The starting design is a 123-residue nanobody (VHH) modelled against a DUF305 domain-containing protein, where it rests on a mostly helical surface.

Target sequence: MTIAKTILAAAVAATAFSAPALAQDAEFQLPEQCTTAAASGGMDHSAMGHGGMHGDQAGGMDAGMMEMMGMGGMDLESMPEHVQENMRKMMITMPAMHEGMMMEDADVAFACGMIAHHQGAIDMAEVLLEHGDDPQMRALAEEIIAAQGPEIERMTTWLAESAN

Starting nanobody: QLQLQESGPGLVKPSETLSLTCTVSGGYSNLRGFFWSWIRQPPGKGLEWIGHILGKVSTNYNPSLENRVTISVDTSKNQFSLKLSSVTAADTAVYYCAREIGPAPDYDNIDYRGQGTLVTVSS

Predicted complex (target, then binder):
């Protein structure tokens, strides 16, 4: 009896270590045409408060991002699950939208900013479909996703073919 | 340029689960924002819509099959899958994966389709 208990304890430790390392699903990123040295160079000092350029920890939002969004001091974990999911997704798409809108060419900036904007709308609609139960809002969420997915494809394709 | 490719066993025994995977590649291959569907064509019959999934979150199944069907997505691999349980000889068909561009559960909204894979249920 004593020997079997020792073996079980060792196995539990091994399984706990392996789970956290595997799985970030691919998070949203702007197309490559939306990130340039010009956009990065023009914004270097706006992030000197140790900004999000190098704070890419898997844990998500840094305190600077929370303050910029007016959410400093918020206890996110105490909120409903749909609020938590929406906030986490917004922390990815809002900085991307800001970066995309800074492109020098106006057509590129529109495509890059709108790709991120549309992804934020799709994210919110998906959270509604996971947590909501009103038939009208669920139908609207599906309509939003179905309309905006193809628009992201158009803008992404245009960037790949037309922009440098 | 988007390409869809079905894969999985071509032969399944009666009462077992048919399992197929569709790999999406080329073009704009992001699975979010589109309906991903399975359709089939039994020998000598017309096409039958099996169901679709919107991203990872919303499924819609043909009512005649819904008790046996699961459609799922793996966005990290750009794949979506069909599981059809408790198969019989009536489930022998060519199975296609497809992308739909709207919420209508029919064939009119398909803009990309795989080449199809024959699955035979042997008795």
């Amino acid at each position: 009896m004593t020997i079997a208990k020792t073996i079980l304890a060792a196995a539990v430790a091994a399984t706990a270590f392996s789970a956290p390392a595997l799985a970030q699903d691919a998070e949203f990123q702007l197309p490559e045409q939306c990130t340039t040295a010009a956009a990065s160079g023009g914004m270097d000092h706006s992030a000197m408060g140790h900004g999000g350029m190098h704070g890419d920890q898997a844990g998500g939002m840094d305190a600077g991002m929370m303050e910029m969004m007016g959410m400093g001091g918020m206890d996110l974990e105490s909120m409903p699950e749909h609020v938590q999911e929406n906030m986490r997704k917004m922390m990815i798409t809002m900085p991307a939208m800001h970066e995309g809108m800074m492109m020098e060419d106006a057509d590129v900036a529109f495509a890059c900013g709108m790709i991120a904007h549309h992804q934020g709308a799709i994210d919110m609609a998906e959270v509604l479909l996971e947590h909501g139960d009103d038939p009208q809002m669920r139908a609207l969420a599906e309509e939003i996703i179905a309309a905006q997915g193809p628009e992201i494809e158009r803008m992404t394709t245009w960037l790949a073919e037309s922009a440098n | 340029q988007l390409q869809l490719q079905e894969s999985g066993p071509g032969l399944v025994k009666p009462s077992e689960t048919l399992s197929l995977t569709c790999t999406v590649s080329g073009g704009y291959s992001n699975l979010r924002g589109f309906f991903w569907s399975w359709i089939r064509q039994p020998p000598g019959k017309g096409l039958e819509w099996i169901g679709h999934i919107l991203g990872k979150v919303s499924t819609n199944y043909n009512p005649s099959l819904e008790n046996r069907v699961t459609i799922s997505v793996d966005t990290s691999k750009n794949q979506f899958s069909l599981k059809l349980s408790s198969v019989t000889a009536a489930d022998t068909a060519v199975y296609y994966c497809a992308r739909e561009i709207g919420p209508a559960p029919d064939y009119d909204n398909i803009d990309y389709r795989g080449q199809g894979t024959l699955v035979t249920v042997s008795s």

Residues are numbered sequentially along each chain, not by an antibody scheme. In the binder's CDR1, Y28 lies against target I152, E153 and T156, F34 covers target G149, P150 and E153, and F35 meets target A146. Binder R32 forms salt bridges with target D123 and E126, close to the like charge of target K89.

In CDR2, L54 sits on target E142 and I145, K56 pairs with target D25, V57 leans on target E126, L129 and E130, and S58 hydrogen-bonds to target E142. From CDR3, R99 makes a salt bridge with target E153.

Each step makes one or more swaps in the template, meaning the best design so far, and is judged against it. All structures and outcomes here are a computational model's view of the interface, not laboratory measurements.

## Step 1: position 110

Binder I110, in CDR3, has no lasting contact with the target. What does I110→V do?

Prediction: The swap is tolerated, with no real change, and the template stays. The pose shifts, but valine finds no steady partner either, which probably explains why losing a methyl group matters so little.

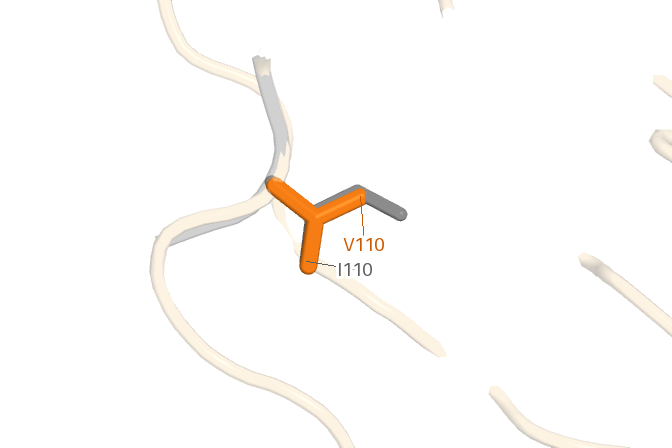
I110→V, with the old side chain in gray and the new in orange; target residues, blue in other close-ups, are too distant to be drawn. These views use one predicted model apiece and draw its polar contacts as dashes; the text goes by what most predictions agree on, which may be fewer bonds.

## Step 2: position 56

Binder K56 forms a salt bridge with D25 in a target loop. How does K56→R fare?

Prediction: The modelled interface improves, and R56 enters the template. Arginine keeps the bridge to target D25 and also pairs with and lies against target E126. Its broad guanidinium group seems able to serve both acids, outweighing the nearby positive charge of target K89. Elsewhere, binder L54 gains contact with target A146, while binder V57 leaves target E130.

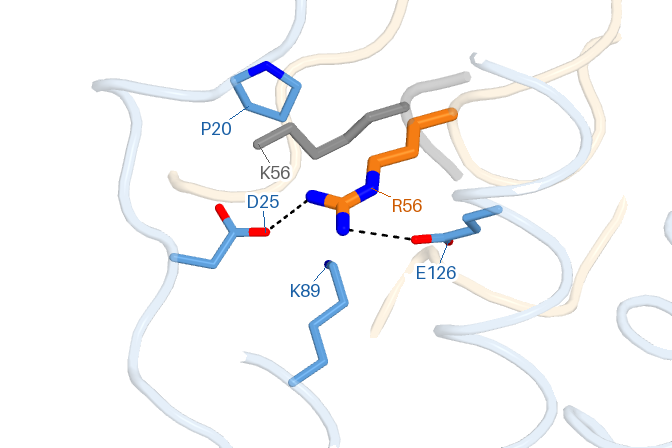
K56→R with target P20, D25, K89 and E126.

## Step 3: positions 28, 33 and 101

Binder Y28 rests on target I152, E153 and T156, binder G33 grazes target I145, A146, G149 and P150, and I101 in CDR3 has no steady partner. What follows from Y28→K + G33→M + I101→S?

Prediction: The calculation strongly disfavors the combination, and it is dropped. No reliable pose emerges, so the new contacts are unknown. Losing an aromatic ring or crowding the glycine site could each be costly, but this step cannot separate the swaps.

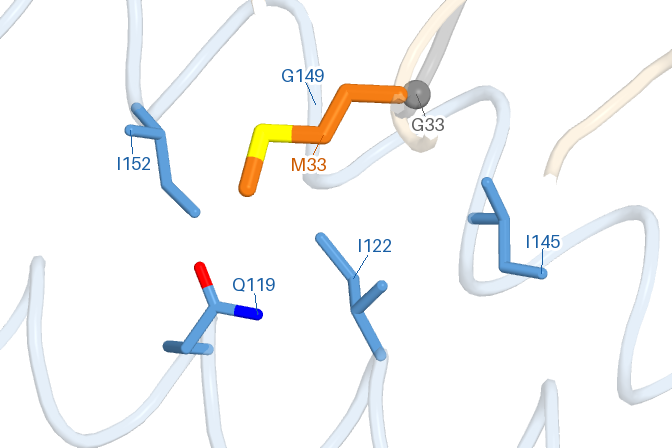
G33→M with target Q119, I122, I145, G149 and I152.

## Step 4: position 56

The template's R56 bridges target D25 and E126. What is the effect of R56→N?

Prediction: The modelled interaction gets much weaker, so arginine stays. Asparagine makes no stable target contact, and binder L54 loses target A146. A short, neutral amide apparently lacks the reach and charge that these acids call for.

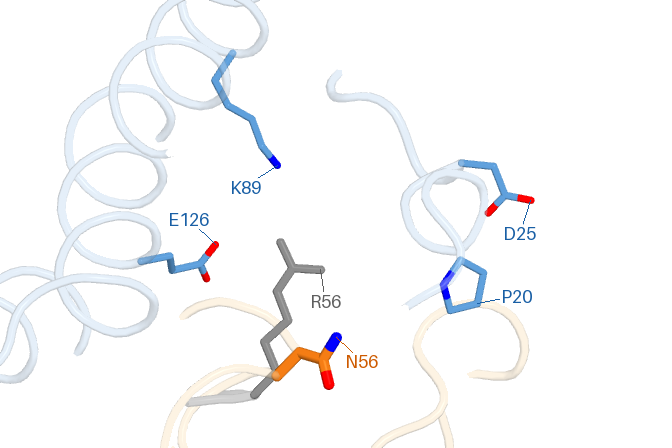
R56→N with target P20, D25, K89 and E126.

## Step 5: position 28

The ring of binder Y28 spans I152, E153 and T156 on a target helix. What happens with Y28→H?

Prediction: The modelled interface deteriorates, and tyrosine is kept. Histidine retains only the contact with target T156, suggesting that its smaller ring covers too little of the helix.

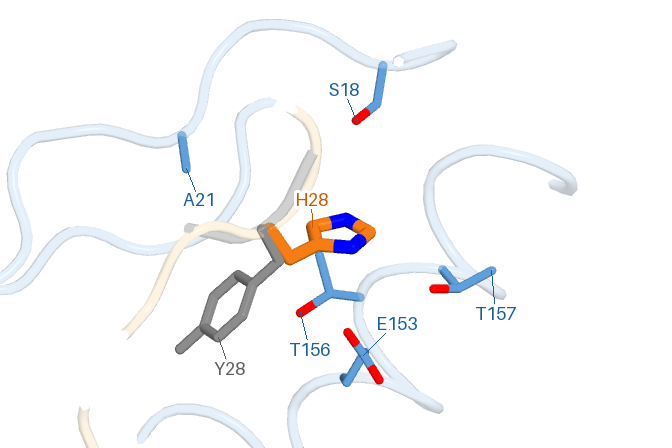
Y28→H with target S18, A21, E153, T156 and T157.

## Step 6: position 28

Y28→F removes the hydroxyl from the binder ring that lies on target I152, E153 and T156. How does the calculation respond?

Prediction: This swap is predicted to be severely damaging and is not kept. Phenylalanine touches the same target residues, but the pose shifts and CDR2 loses packing: L54 with target A146, R56 with target E126, and S58 with target E142. Since histidine costs less, a polar group on the ring may help to position the binder, although the local contacts do not show how.

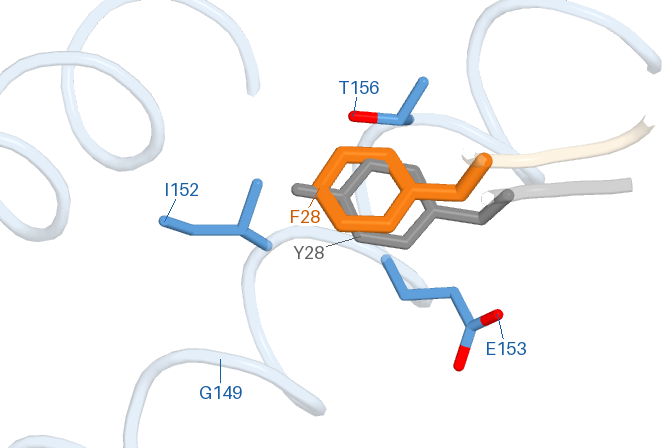
Y28→F with target G149, I152, E153 and T156.

## Step 7: position 33

Binder G33, in CDR1, lightly brushes target I145, A146, G149 and P150. What comes of G33→S?

Prediction: The modelled interface deteriorates sharply, and glycine remains. Serine only skims target I122, I145 and G149, and CDR2 loses the same packing as in step 6. Even a small side chain may be too much this close to the helix, or the loop may need a backbone shape that glycine adopts most easily.

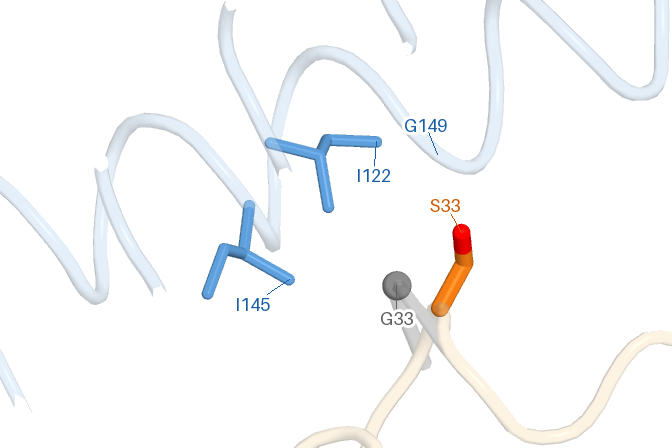
G33→S with target I122, I145 and G149.

## Step 8: position 58

In the template, S58 hydrogen-bonds to target E142 and sits against it. What does S58→T bring?

Prediction: The calculation favors threonine, which joins the template. The pose shifts, with both the hydrogen bond and the packing against target E142 preserved, so the contacts alone do not explain the gain. The added methyl group may fill space or steady the hydroxyl.

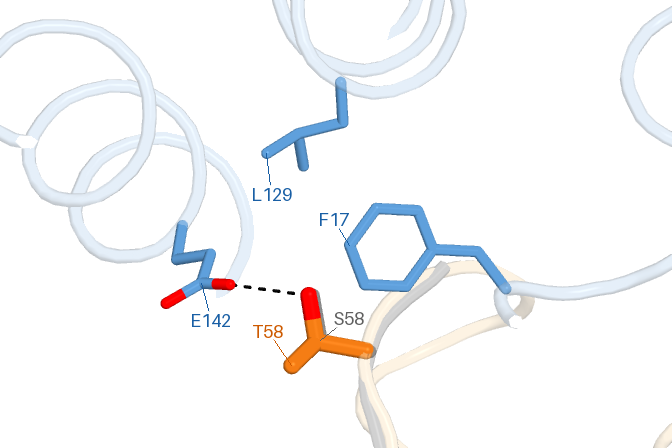
S58→T with target F17, L129 and E142.

## Step 9: position 110

Binder I110 still lacks a steady target contact. How does I110→V fare now that the template carries R56 and T58?

Prediction: The modelled interaction is about as strong as before, and the swap is not adopted. Valine again has no lasting partner, consistent with a position outside the contact surface.

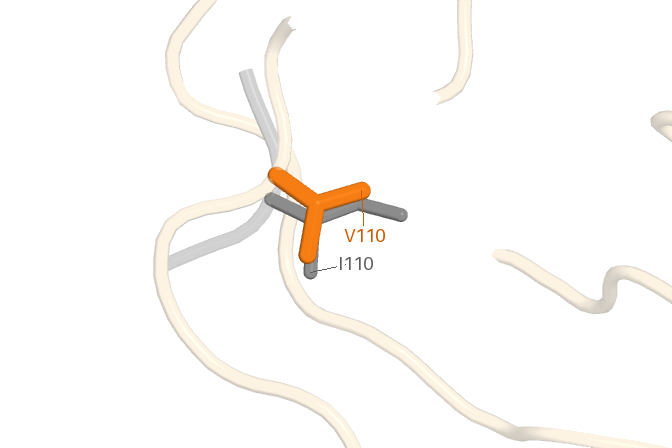
I110→V, with no target residue near enough to be drawn.

## Step 10: position 56

R56→S puts a small hydroxyl side chain where the binder pairs with target D25 and E126. What is the result?

Prediction: Serine is heavily disfavored by the calculation, leaving the template unchanged. It merely grazes target A23, and the salt bridges vanish. Binder T58 also loses its hold on target E142, as does binder L54 on target A146. Together with step 4, this suggests that a long, positive side chain here helps seat the whole of CDR2.

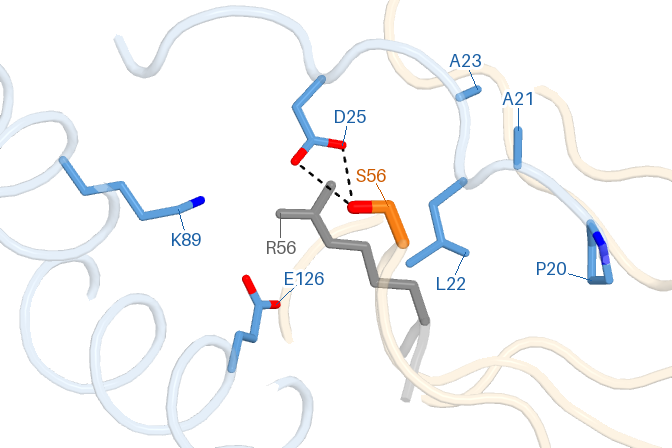
R56→S with target residues including A23, D25, K89 and E126.

## Step 11: position 100

Binder E100, in CDR3, makes no persistent target contact. What does removing its charge with E100→Q do?

Prediction: The modelled interface neither improves nor deteriorates appreciably, so the template stands. Glutamine has no steady partner either, and the charge by itself seems to matter little.

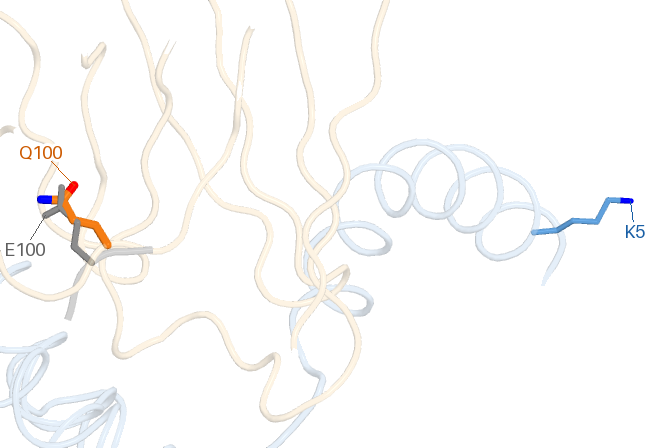
E100→Q with target K5.

## Step 12: position 35

Binder F35, in CDR1, rests on target A146. How is F35→R received?

Prediction: The modelled interaction gets weaker, and phenylalanine is retained. Arginine makes only glancing contact with target A146, while binder L54 loses its packing on that residue and binder R56 its packing on target E126. The alanine's methyl group probably suits a nonpolar ring better than a flexible, charged chain.

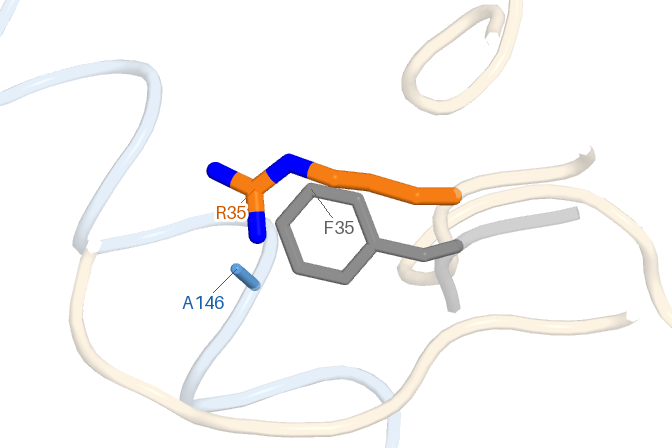
F35→R with target A146.

## Step 13: positions 33, 56 and 58

Binder G33 skims the target helix around G149, binder R56 bridges target D25 and E126, and binder T58 hydrogen-bonds to target E142. What happens with G33→A + R56→K + T58→N?

Prediction: The set is predicted to be highly damaging and is discarded. The binder cannot be placed with confidence. Steps 2 and 7 cast suspicion on the lysine and on the loss of glycine, but each swap's share is unknown.

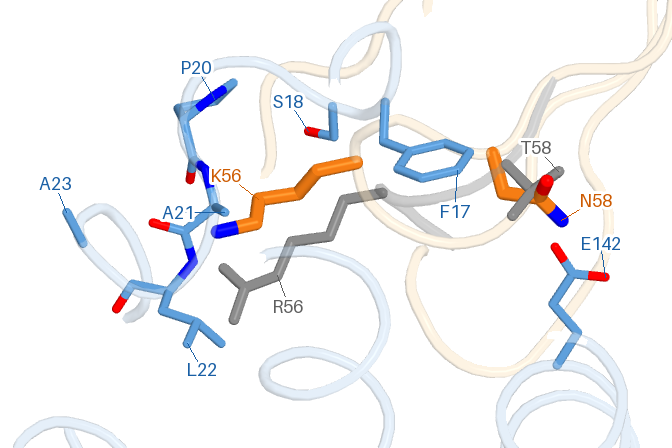
R56→K + T58→N, laid onto the template's pose, with target residues including F17, P20, A23 and E142.

## Step 14: positions 100, 107 and 110

In the binder's CDR3, none of E100, Y107 and I110 touches the target steadily. What is the effect of E100→Q + Y107→P + I110→V?

Prediction: The combination is predicted to be advantageous and becomes the template. The new residues make no steady target contacts, but the pose shifts and binder V57 gains packing against target I145. Proline might restrict the loop in a useful way, and the other swaps were each neutral alone. Still, Y107→P is never tested separately, so the credit belongs to the set.

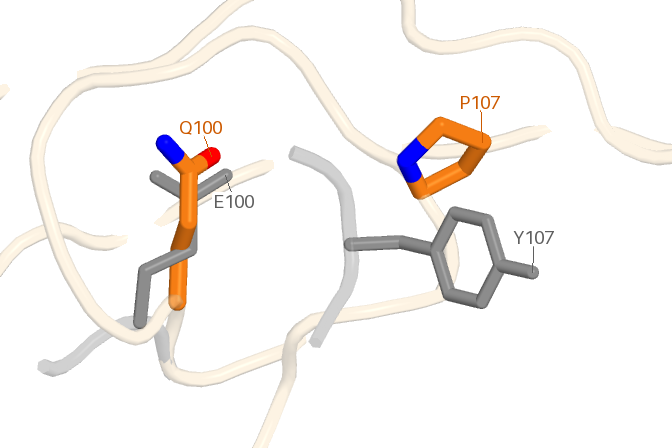
Y107→P + E100→Q, with no target residue close enough to appear.

## Step 15: positions 33, 56 and 58

Binder G33 still brushes the helix around target G149, with binder R56 on target D25 and E126 and binder T58 on target E142. How does G33→A + R56→K + T58→N fare alongside the altered CDR3?

Prediction: The modelled interaction becomes far weaker, and the template is kept. Alanine grazes target I122, I145 and G149. Lysine pairs with target D25 but not E126, while asparagine hydrogen-bonds to target E142 and lies against target L129. Binder V57 trades target E126 and L129 for E130, and binder L54 loses target A146. CDR2 appears less well seated, though no single swap can be blamed.

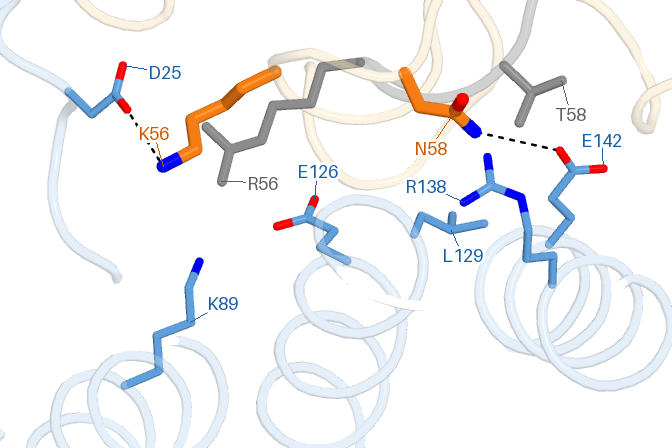
R56→K + T58→N with target D25, K89, E126, L129, R138 and E142.

## What the predictions favor

The best design is the template from step 14, carrying K56→R + S58→T + E100→Q + Y107→P + I110→V. The calculation favors it by a wide margin over the start and models its interface confidently, including a hydrogen bond from binder framework residue T75 to target D25.

Final nanobody: QLQLQESGPGLVKPSETLSLTCTVSGGYSNLRGFFWSWIRQPPGKGLEWIGHILGRVTTNYNPSLENRVTISVDTSKNQFSLKLSSVTAADTAVYYCARQIGPAPDPDNVDYRGQGTLVTVSS

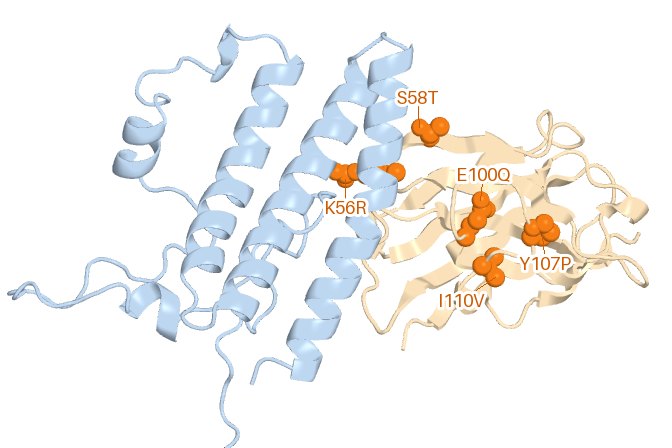
The final complex, with the target in pale blue, the binder in pale orange and side chains that differ from the start as orange spheres.

Against this target, the predictions favor an interface carried mainly by CDR1 and CDR2. Binder arginines meet the target's acids: R32 at D123 and E126, R56 at D25 and E126, and R99 at E153. Of these, only position 56 is varied, and there arginine outranks lysine and far outranks asparagine or serine.

The helical surface is covered by the binder's aromatic Y28, F34 and F35 and its aliphatic L54 and V57. Among the residues tried, the predictions prefer tyrosine at binder position 28, glycine at 33, phenylalanine at 35, and threonine at 58, facing target E142. CDR3 positions without steady contacts can help in combination, probably indirectly.

The changes to avoid, by these predictions, are a short neutral residue at binder position 56, a side chain at 33, arginine at 35, and even seemingly conservative replacements for the tyrosine at 28.